A single tyrosine stands among the leucines, isoleucines and charged side chains of the binding site on FlgN, a flagellar protein from Paenibacillus. The site is mostly helical, and the starting design, a minibinder of 64 residues, meets it chiefly through two helices of its own.

The target sequence is: MSLLQVTHAMGQLVELHEQFINVGEEKKQAIMSNDIGIITQCVAKEMQLVKKVNTVEEQRVNGVYSFLQEKGIRSQLNLTITEMTRLVFDPEERNQLVALQTTLYDRLTQLKELNAINKDLIEQSLTFIDYSMNLIINQPEDHMIYQDPSKQKLDIPNRSYFDSRA

The starting design is: MPSSIFEDDDETEKLADRIYRKAEELSDLDPDAAAYALALAEAVMSDLYIEEKVERFFRELDIR

Structure prediction before any mutation:
């Protein structure tokens, strides 16, 4: 009975992390297109997903605890999934638990890679903001080389960039 | 894999703080740029929470 609570919660964790990946890919596109509204929506979705993951993880931990009580093991330690598989003697039940563990690992790995990409994009966008800020502040002649350009006045693309009013 | 996202949570938190301060500086000069900076800062903080959660899952689940 409590083994089903654990495997059910792990299935839900897999689904939630798939949703994290989908939101993170939407966020990547929004960062690339400078869409403030979509970035903000993605962040809100991510915060909601974190809350859902916390709830389901509590259910998983409670299931592990109940599993130990069914085995007559009175312990306050939370078993890892690897440790729990060593206490599941039915091969089919053990294989199901291992399959869920492997799938969750794959989703977590994908999410970690996606977040690294999004961090790099954010850092590039911040560099662009810093450049635009320097152009605004330094429009006087403080940096004549910086103003060499009638091309610096082509910072209108910077203004068009922000004028999109995402 | 151990925690490698942003490599150091303190550095990521400092990055978000720098962005918030830049957004404040921009608010008088270019409010649209300030709004974009704030959105990026919130995205960095969200990524920090997600990566801390992912790292905890790798350790607490002991998946491999």
């Amino acid at each position: 009975m409590s083994l089903l609570q654990v495997t059910h919660a792990m299935g839900q964790l897999v689904e939630l992390h798939e949703q994290f990946i989908n939101v993170g890919e939407e966020k990547k596109q929004a960062i690339m297109s400078n869409d403030i509204g979509i970035i903000t929506q993605c962040v809100a979705k991510e915060m909601q997903l974190v809350k859902k993951v916390n709830t389901v993880e509590e259910q998983r931990v409670n299931g592990v605890y109940s599993f130990l009580q069914e085995k007559g093991i009175r312990s306050q330690l939370n078993l890892t999934i690897t440790e729990m598989t060593r206490l599941v003697f039915d091969p089919e039940e053990r294989n199901q638990l291992v399959a869920l563990q492997t799938t969750l690992y794959d989703r977590l790995t994908q999410l970690k890679e996606l977040n690294a990409i999004n961090k790099d994009l954010i850092e590039q966008s911040l560099t662009f903001i810093d450049y635009s800020m320097n152009l605004i502040i330094n429009q006087p002649e403080d940096h004549m080389i910086y103003q060499d350009p009638s091309k610096q006045k082509l910072d209108i693309p910077n203004r068009s960039y922000f004028d999109s009013r995402a | 894999m151990p925690s490698s996202i942003f490599e150091d949570d303190d550095e990521t938190e400092k990055l978000a703080d720098r962005i918030y301060r830049k957004a404040e500086e921009l608010s008088d000069l270019d409010p649209d740029a300030a709004a974009y900076a704030l959105a990026l800062a919130e995205a960095v903080m969200s990524d920090l929470y997600i990566e801390e959660k992912v790292e905890r899952f790798f350790r607490e689940l002991d998946i491999r």

Every structure and every effect on binding described here comes from computation, and none has been measured. Each round makes one or more replacements in the template, meaning the best design so far, and compares the product with it. Replacements always belong to the binder.

In round 1, what do V54I and I63V do together? Val54, on the binder's second helix, packs against the target's Leu108 and Leu111, while Ile63, in the binder's tail, only grazes the target's Thr82.

Result: The pair is predicted to strengthen binding, and both replacements enter the template. Ile54 keeps the leucines and also reaches the target's Lys112, and Val63 settles against the target's Gln101 and Tyr105. Fuller packing probably accounts for the gain, though neither replacement can be credited separately.

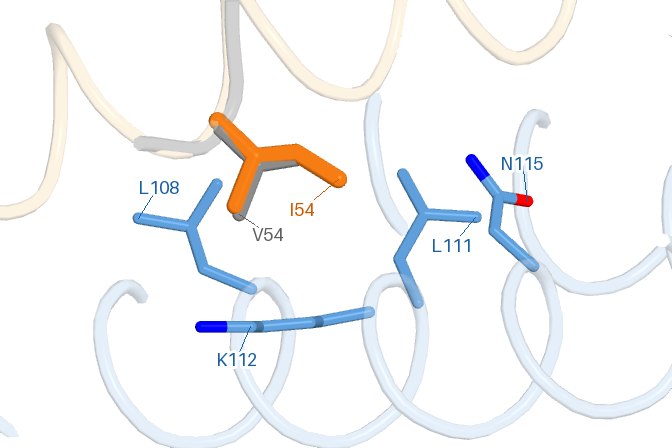
V54I is shown with the old side chain in gray, the new one in orange, and the target's Leu108, Leu111, Lys112 and Asn115 in blue. Here and below, any dashes link polar atoms that lie close in one sampled model; the text goes by what most predictions agree on, which may be fewer bonds.

How does the design respond to L38M and A39L in round 2? Both lie on the second helix, where Leu38 has no lasting contact with the target and Ala39 rests on the target's Ile39.

Result: Predicted affinity falls sharply, and the pair is discarded. Met38 finds no partner either. Leu39 touches the target's Ile36, Ile39 and Thr40, but the binder's distant Leu61 loses a backbone hydrogen bond to the target's Thr82. The larger side chain may be nudging the helix out of place.

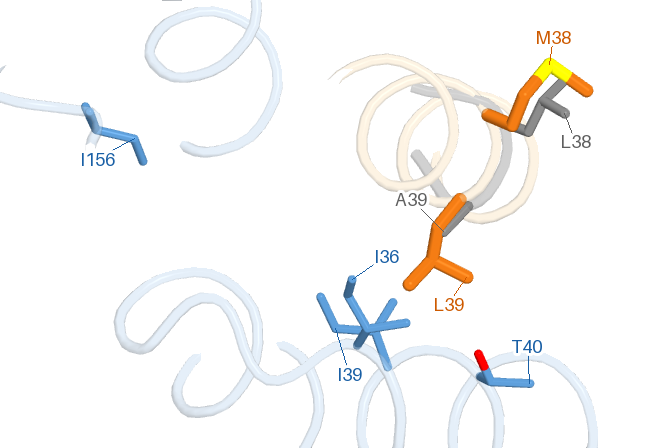
A39L and L38M appear with the target's Ile36, Ile39, Thr40 and Ile156.

What happens in round 3, when A39L is paired with A35V? The binder's Ala35 brushes the target's Ile36, one helical turn from where Ala39 meets the target's Ile39.

Result: This pair, too, is predicted to impair binding severely and is dropped. Val35 makes no steady contact, Leu39 packs only on the target's Ile36, and hydrogen bonds to the target's Ile31, Thr80 and Thr82 disappear. Crowding by Leu39 is the natural suspect, although it is never tested alone.

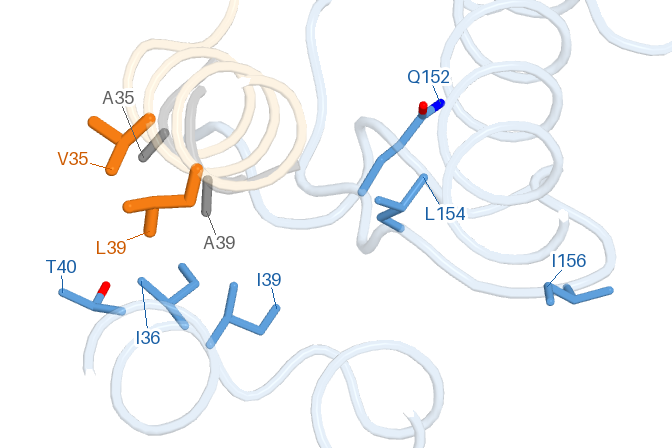
A39L and A35V are drawn with target residues including Ile36, Ile39 and Thr40.

Round 4 tries D62G in the tail: what is the effect? Asp62 hydrogen-bonds to the target's Thr80, packs against Thr80 and Thr82, and bonds to Thr82 through its backbone.

Result: Predicted affinity is essentially unchanged, so the template stays. Gly62 retains only the backbone bond, which suggests that the aspartate side chain contributes little.

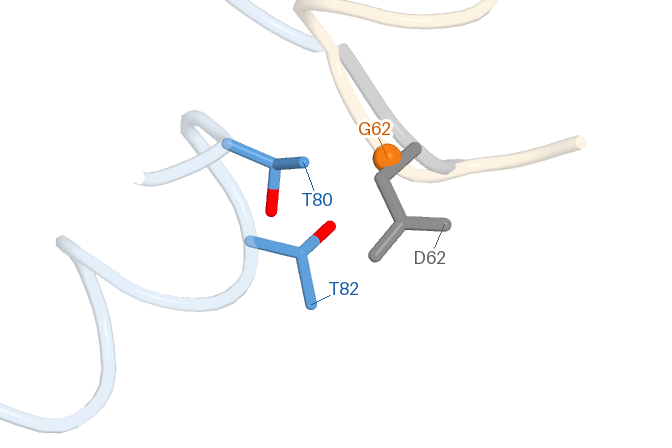
D62G is seen beside the target's Thr80 and Thr82.

What does K22R do in round 5? Lys22, on the first helix, lies across the target's Leu126, Ile129 and Met133 and forms a salt bridge with its Asp130.

Result: The replacement is expected neither to help nor to hurt, and it is not kept. Arg22 reproduces the same contacts, presumably because both residues offer a long nonpolar stem with a positive tip.

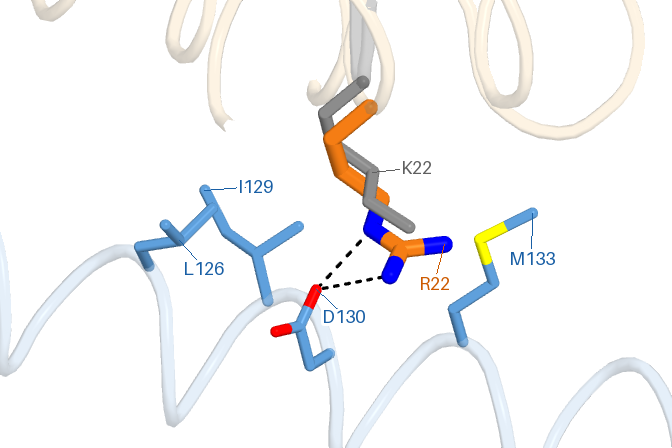
K22R is shown with the target's Leu126, Ile129, Asp130 and Met133.

How does I19L fare in round 6? Ile19, also on the first helix, packs against the target's Leu126.

Result: It is predicted to boost binding and joins the template. Leu19 touches the same target leucine, so the contacts do not explain the gain. Leucine generally suits a helix better than isoleucine, which branches close to the backbone, and that may steady this part of the binder.

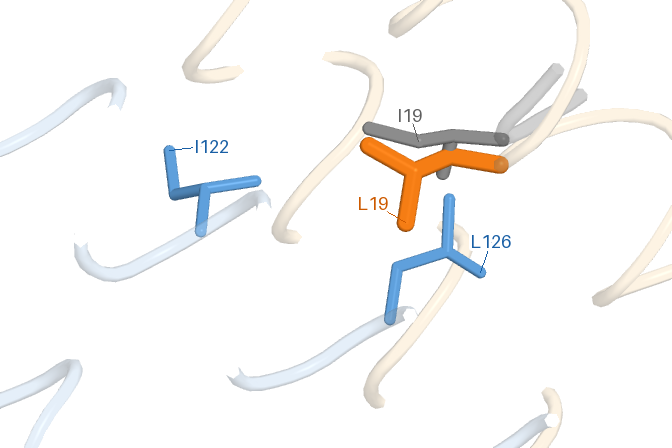
I19L appears next to the target's Ile122 and Leu126.

What follows from R18W and D62Q in round 7? Arg18, on the first helix, packs on the target's Leu126 and forms a salt bridge with its Asp130. Asp62 rests on the target's Thr80 and keeps its backbone bond to Thr82.

Result: The combination is predicted to weaken binding greatly and is set aside. Trp18 spreads over the target's Leu126, Ile129 and Asp130 without a salt bridge, and the binder's Lys22 loses touch with Leu126. Gln62 only skims Thr80 and gives up the bond to Thr82. Either the bulky ring or the loosened tail could be responsible.

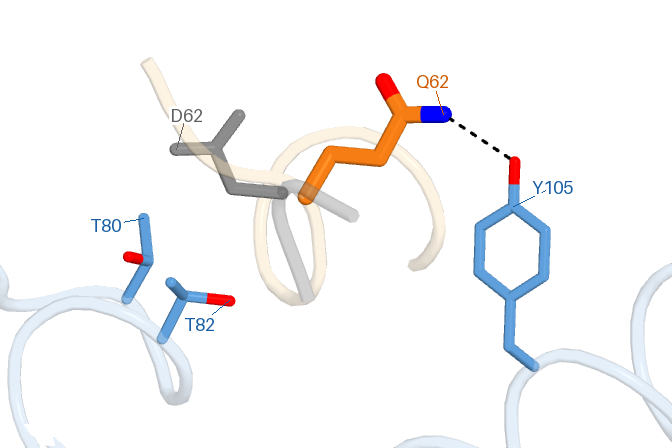
D62Q is drawn with the target's Thr80, Thr82 and Tyr105.

What does R18I do by itself in round 8? The template's Arg18 still contacts the target's Leu126 and Asp130.

Result: Predicted affinity holds about level, and the template is unchanged. Ile18 packs on Leu126 but cannot pair with Asp130. That salt bridge therefore looks dispensable, and its loss alone is unlikely to explain round 7.

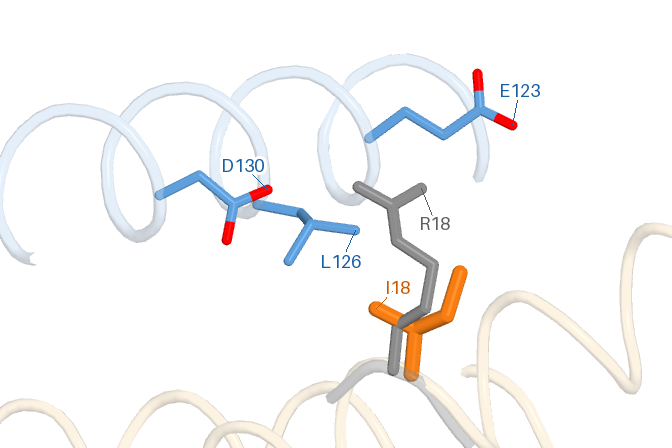
R18I is shown with the target's Glu123, Leu126 and Asp130.

Round 9 combines L19A and A43P, with what outcome? Leu19 packs on the target's Leu126, and Ala43, midway along the second helix, lightly touches the target's Lys27, Ile39, Val43 and Ile122.

Result: The pair is expected to hurt binding badly and is not retained. Ala19 still reaches Leu126, and Pro43 packs more closely on the neighbors of the old alanine, but the binder's Leu40 and Leu61 lose the target's Ile31 and Tyr105, respectively. Proline lacks the amide hydrogen that a helix needs and may distort it, though the smaller residue at 19 could also contribute.

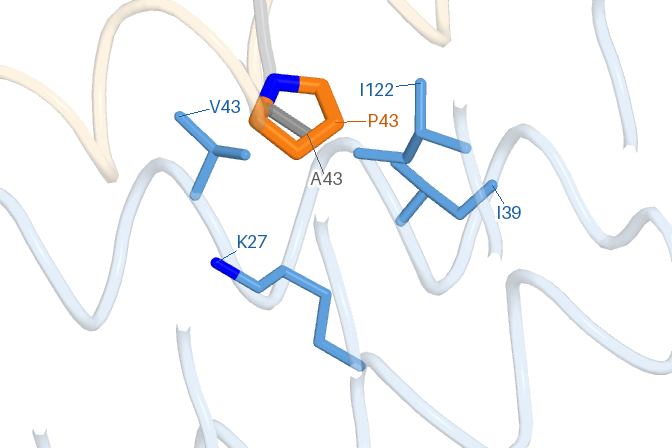
A43P is seen among the target's Lys27, Ile39, Val43 and Ile122.

What comes of L61N in round 10? Leu61, at the end of the second helix, packs on the target's Ile81, Leu104 and Tyr105, and its backbone bonds to the target's Thr82 and Gln101.

Result: Little change in binding is predicted, and leucine stays. Asn61 packs on Ile81, hydrogen-bonds to that residue's backbone, and bonds to Tyr105 through its own. The binder's Phe57 leaves the target's Leu13, His17 and Val53 for Leu104 and Tyr105, perhaps making up for the missing leucine.

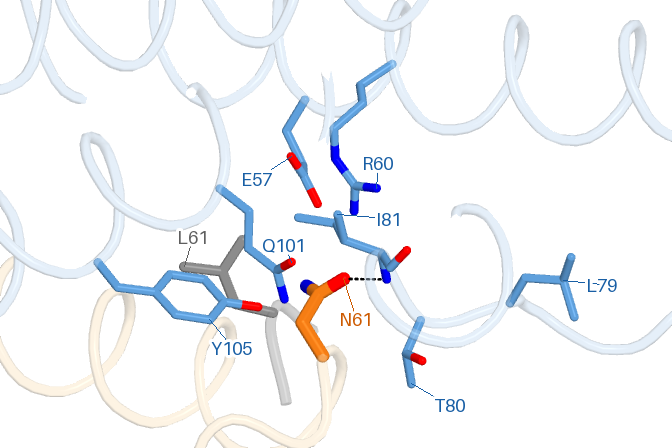
L61N appears with target residues including Thr80, Ile81, Gln101 and Tyr105.

How does the charge reversal E60K play out in round 11? Glu60, on the second helix, sits near the target's like-charged Glu57, forms a salt bridge with its Arg60, and shares a backbone hydrogen bond with its Ile81.

Result: Predicted affinity barely moves, so the replacement is left out. Lys60 keeps the backbone bond and pairs with Glu57, but now faces the like charge of Arg60. One attraction and one repulsion seem simply to trade places.

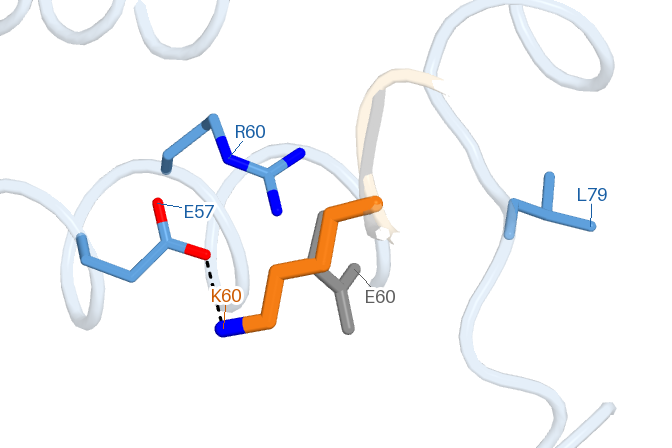
E60K is shown with the target's Glu57, Arg60 and Leu79.

What do I54L and E60L bring in round 12? Ile54 packs on the target's Leu108 and Leu111, while Glu60 lies by the target's Glu57 and Arg60 and bonds to the backbone of its Ile81.

Result: The pair is predicted to leave binding much as it is, and the template stands. Leu54 covers both leucines and the target's Lys112, whose salt bridge with the binder's Glu55 is lost. Leu60 keeps just the backbone bond, suggesting that charge is optional there.

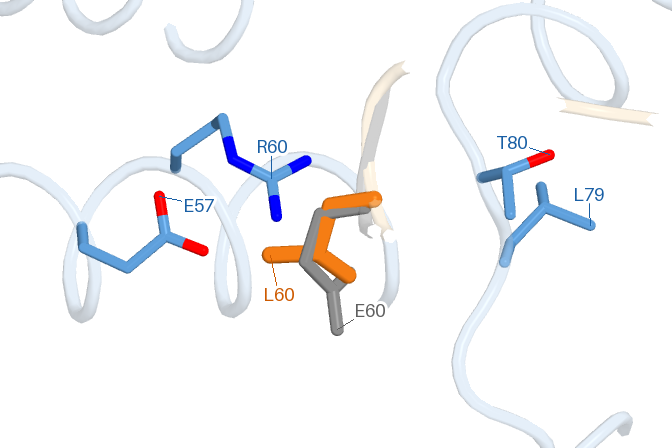
E60L is drawn with the target's Glu57, Arg60, Leu79 and Thr80.

In round 13, what is the effect of D47N and F58Y on the second helix? Asp47 forms a salt bridge with the target's Lys27 but lies near its Glu46, and Phe58 packs on the target's Tyr105 and Leu108.

Result: No appreciable shift in affinity is expected, and neither is adopted. Asn47 trades both charge interactions for packing on the target's Asn115 and a hydrogen bond to its backbone. Tyr58 keeps the ring's contacts, reaches the target's Lys112 and hydrogen-bonds to its Thr109. New hydrogen bonds may only repay the cost of shedding water.

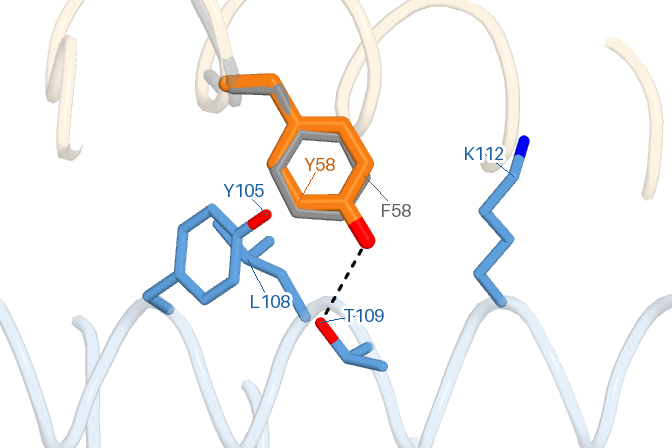
F58Y is seen against the target's Tyr105, Leu108, Thr109 and Lys112.

What happens when round 14 joins E51L to D62G? Glu51, on the second helix, grazes the target's Lys112 and Asn115, and Asp62 contacts the target's Thr80 and Thr82.

Result: Predicted affinity stays roughly where it is, as does the template. Leu51 packs on Lys112, apparently to little benefit, and Gly62 again preserves the backbone bond to Thr82.

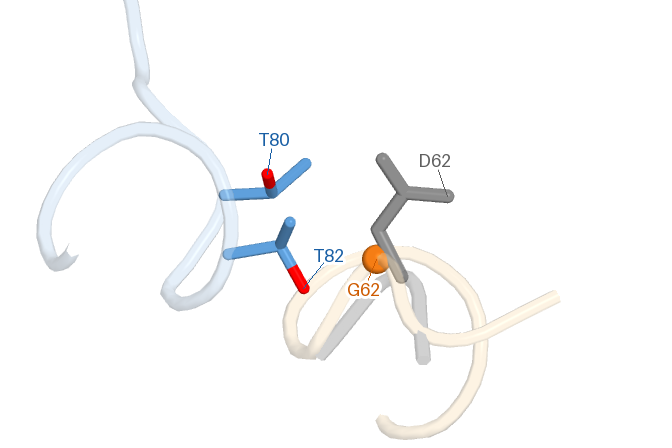
D62G appears with the target's Thr80 and Thr82.

How does V44F perform in round 15? Val44, in the middle of the second helix, packs against the target's Ile122.

Result: The replacement is predicted to diminish binding, so valine remains. Phe44 touches the target's Lys119 as well as Ile122, but hydrogen bonds vanish between the binder's Thr12 and Lys119, and between the binder's Asp62 and the target's Thr82. The ring is probably too large to fit without shifting its surroundings.

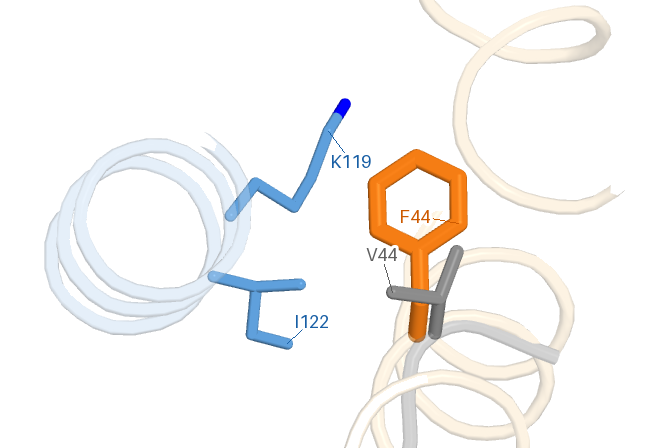
V44F is shown with the target's Lys119 and Ile122.

What does K22R do alongside E42K in round 16? Lys22 spans the target's Leu126, Ile129, Asp130 and Met133, whereas Glu42, on the second helix, just brushes the target's Val43.

Result: The predicted effect on binding is negligible, and the pair is not carried forward. Arg22 loses Leu126 but keeps the rest, including the salt bridge. Lys42 stays as peripheral as the glutamate, which likely explains why reversing the charge matters little.

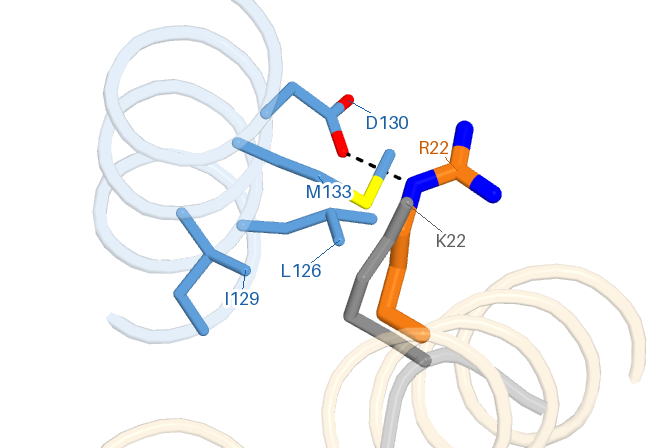
K22R is drawn beside the target's Leu126, Ile129, Asp130 and Met133.

What is the consequence of D32E in round 17? Asp32, near the start of the second helix, makes only glancing contact with the target's Ile36.

Result: Binding is predicted to stay about the same, and the template keeps aspartate. Glu32 has the same charge and the same faint contact, so its extra length seems to find no use.

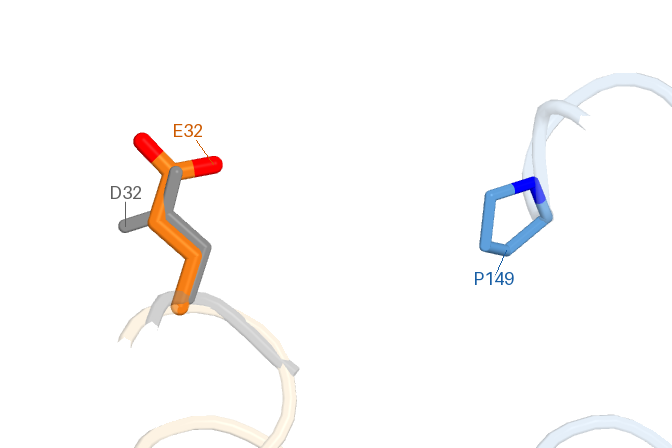
D32E is seen with the target's Pro149.

How do A35V and A39D fare in round 18? Ala35 lightly touches the target's Ile36, and Ala39 skims the target's Ile36, Ile39 and Thr40.

Result: The pair is predicted to impair binding and is dropped. Val35 packs on Ile36, while Asp39 packs on Ile39 and hydrogen-bonds to the target's Thr40 and the backbone of its Gly37. As with leucine, limited room at 39 could be the cause, here with a charge placed against a nonpolar patch. Val35 may share the blame.

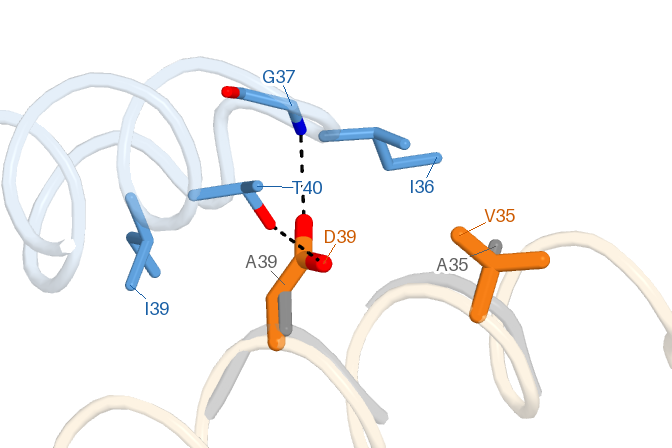
A39D and A35V appear with the target's Ile36, Gly37, Ile39 and Thr40.

What does R18Q do in round 19? Arg18 packs on the target's Leu126 and pairs with its Asp130.

Result: Predicted affinity neither rises nor falls appreciably, and arginine stays. Gln18 keeps the packing without the salt bridge, as isoleucine does, again suggesting that this position needs no charge.

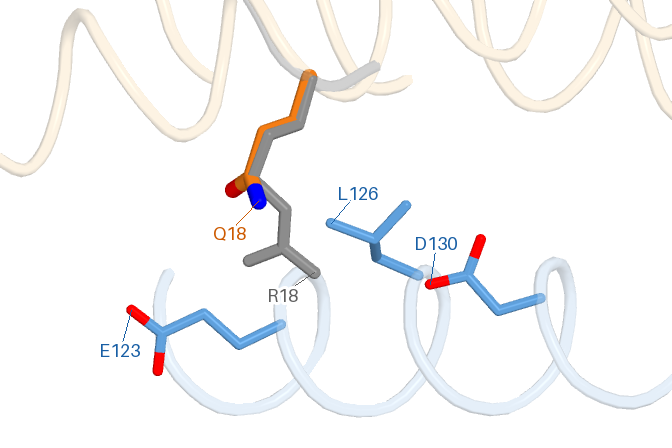
R18Q is shown with the target's Glu123, Leu126 and Asp130.

The best design overall is the template from round 6, carrying I19L, V54I and I63V. It is predicted to bind far more strongly than the starting design, and its interface is modelled with confidence.

Its sequence is: MPSSIFEDDDETEKLADRLYRKAEELSDLDPDAAAYALALAEAVMSDLYIEEKIERFFRELDVR

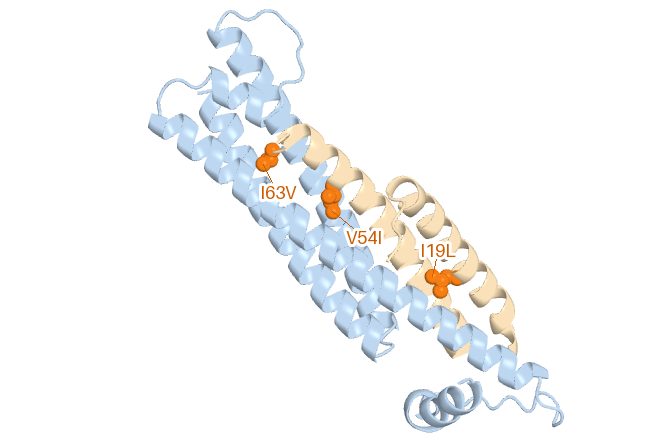
The whole final complex is shown with the target in pale blue, the binder in pale orange, and the side chains that differ from the start as orange spheres.

The predictions favor a binder that covers this target's nonpolar surface with side chains of well-matched size. On the first helix, that means leucine at 19 against the target's Leu126, and lysine or arginine at 22 reaching its Asp130. On the second, it means compact valine at 44 against the target's Ile122, isoleucine or leucine at 54 against its Leu108 and Leu111, and an aromatic ring at 58 by its Tyr105. The tail lays Val63 against that tyrosine and holds the target's Thr82 through the backbone at 62. The binder's Tyr36, Leu40, Ile50 and Phe57 also carry the modelled interface, although no round replaces them.

Charge seems negotiable at binder positions 18, 42, 47, 51, 60 and 62, and position 61 accepts asparagine. The predictions argue against phenylalanine at 44 and, less directly because these changes come in pairs, against enlarging the alanines at 35 and 39, combining proline at 43 with alanine at 19, or combining tryptophan at 18 with glutamine at 62. Throughout, they favor a side chain that fits without disturbing its neighbors over one that merely touches more of the target.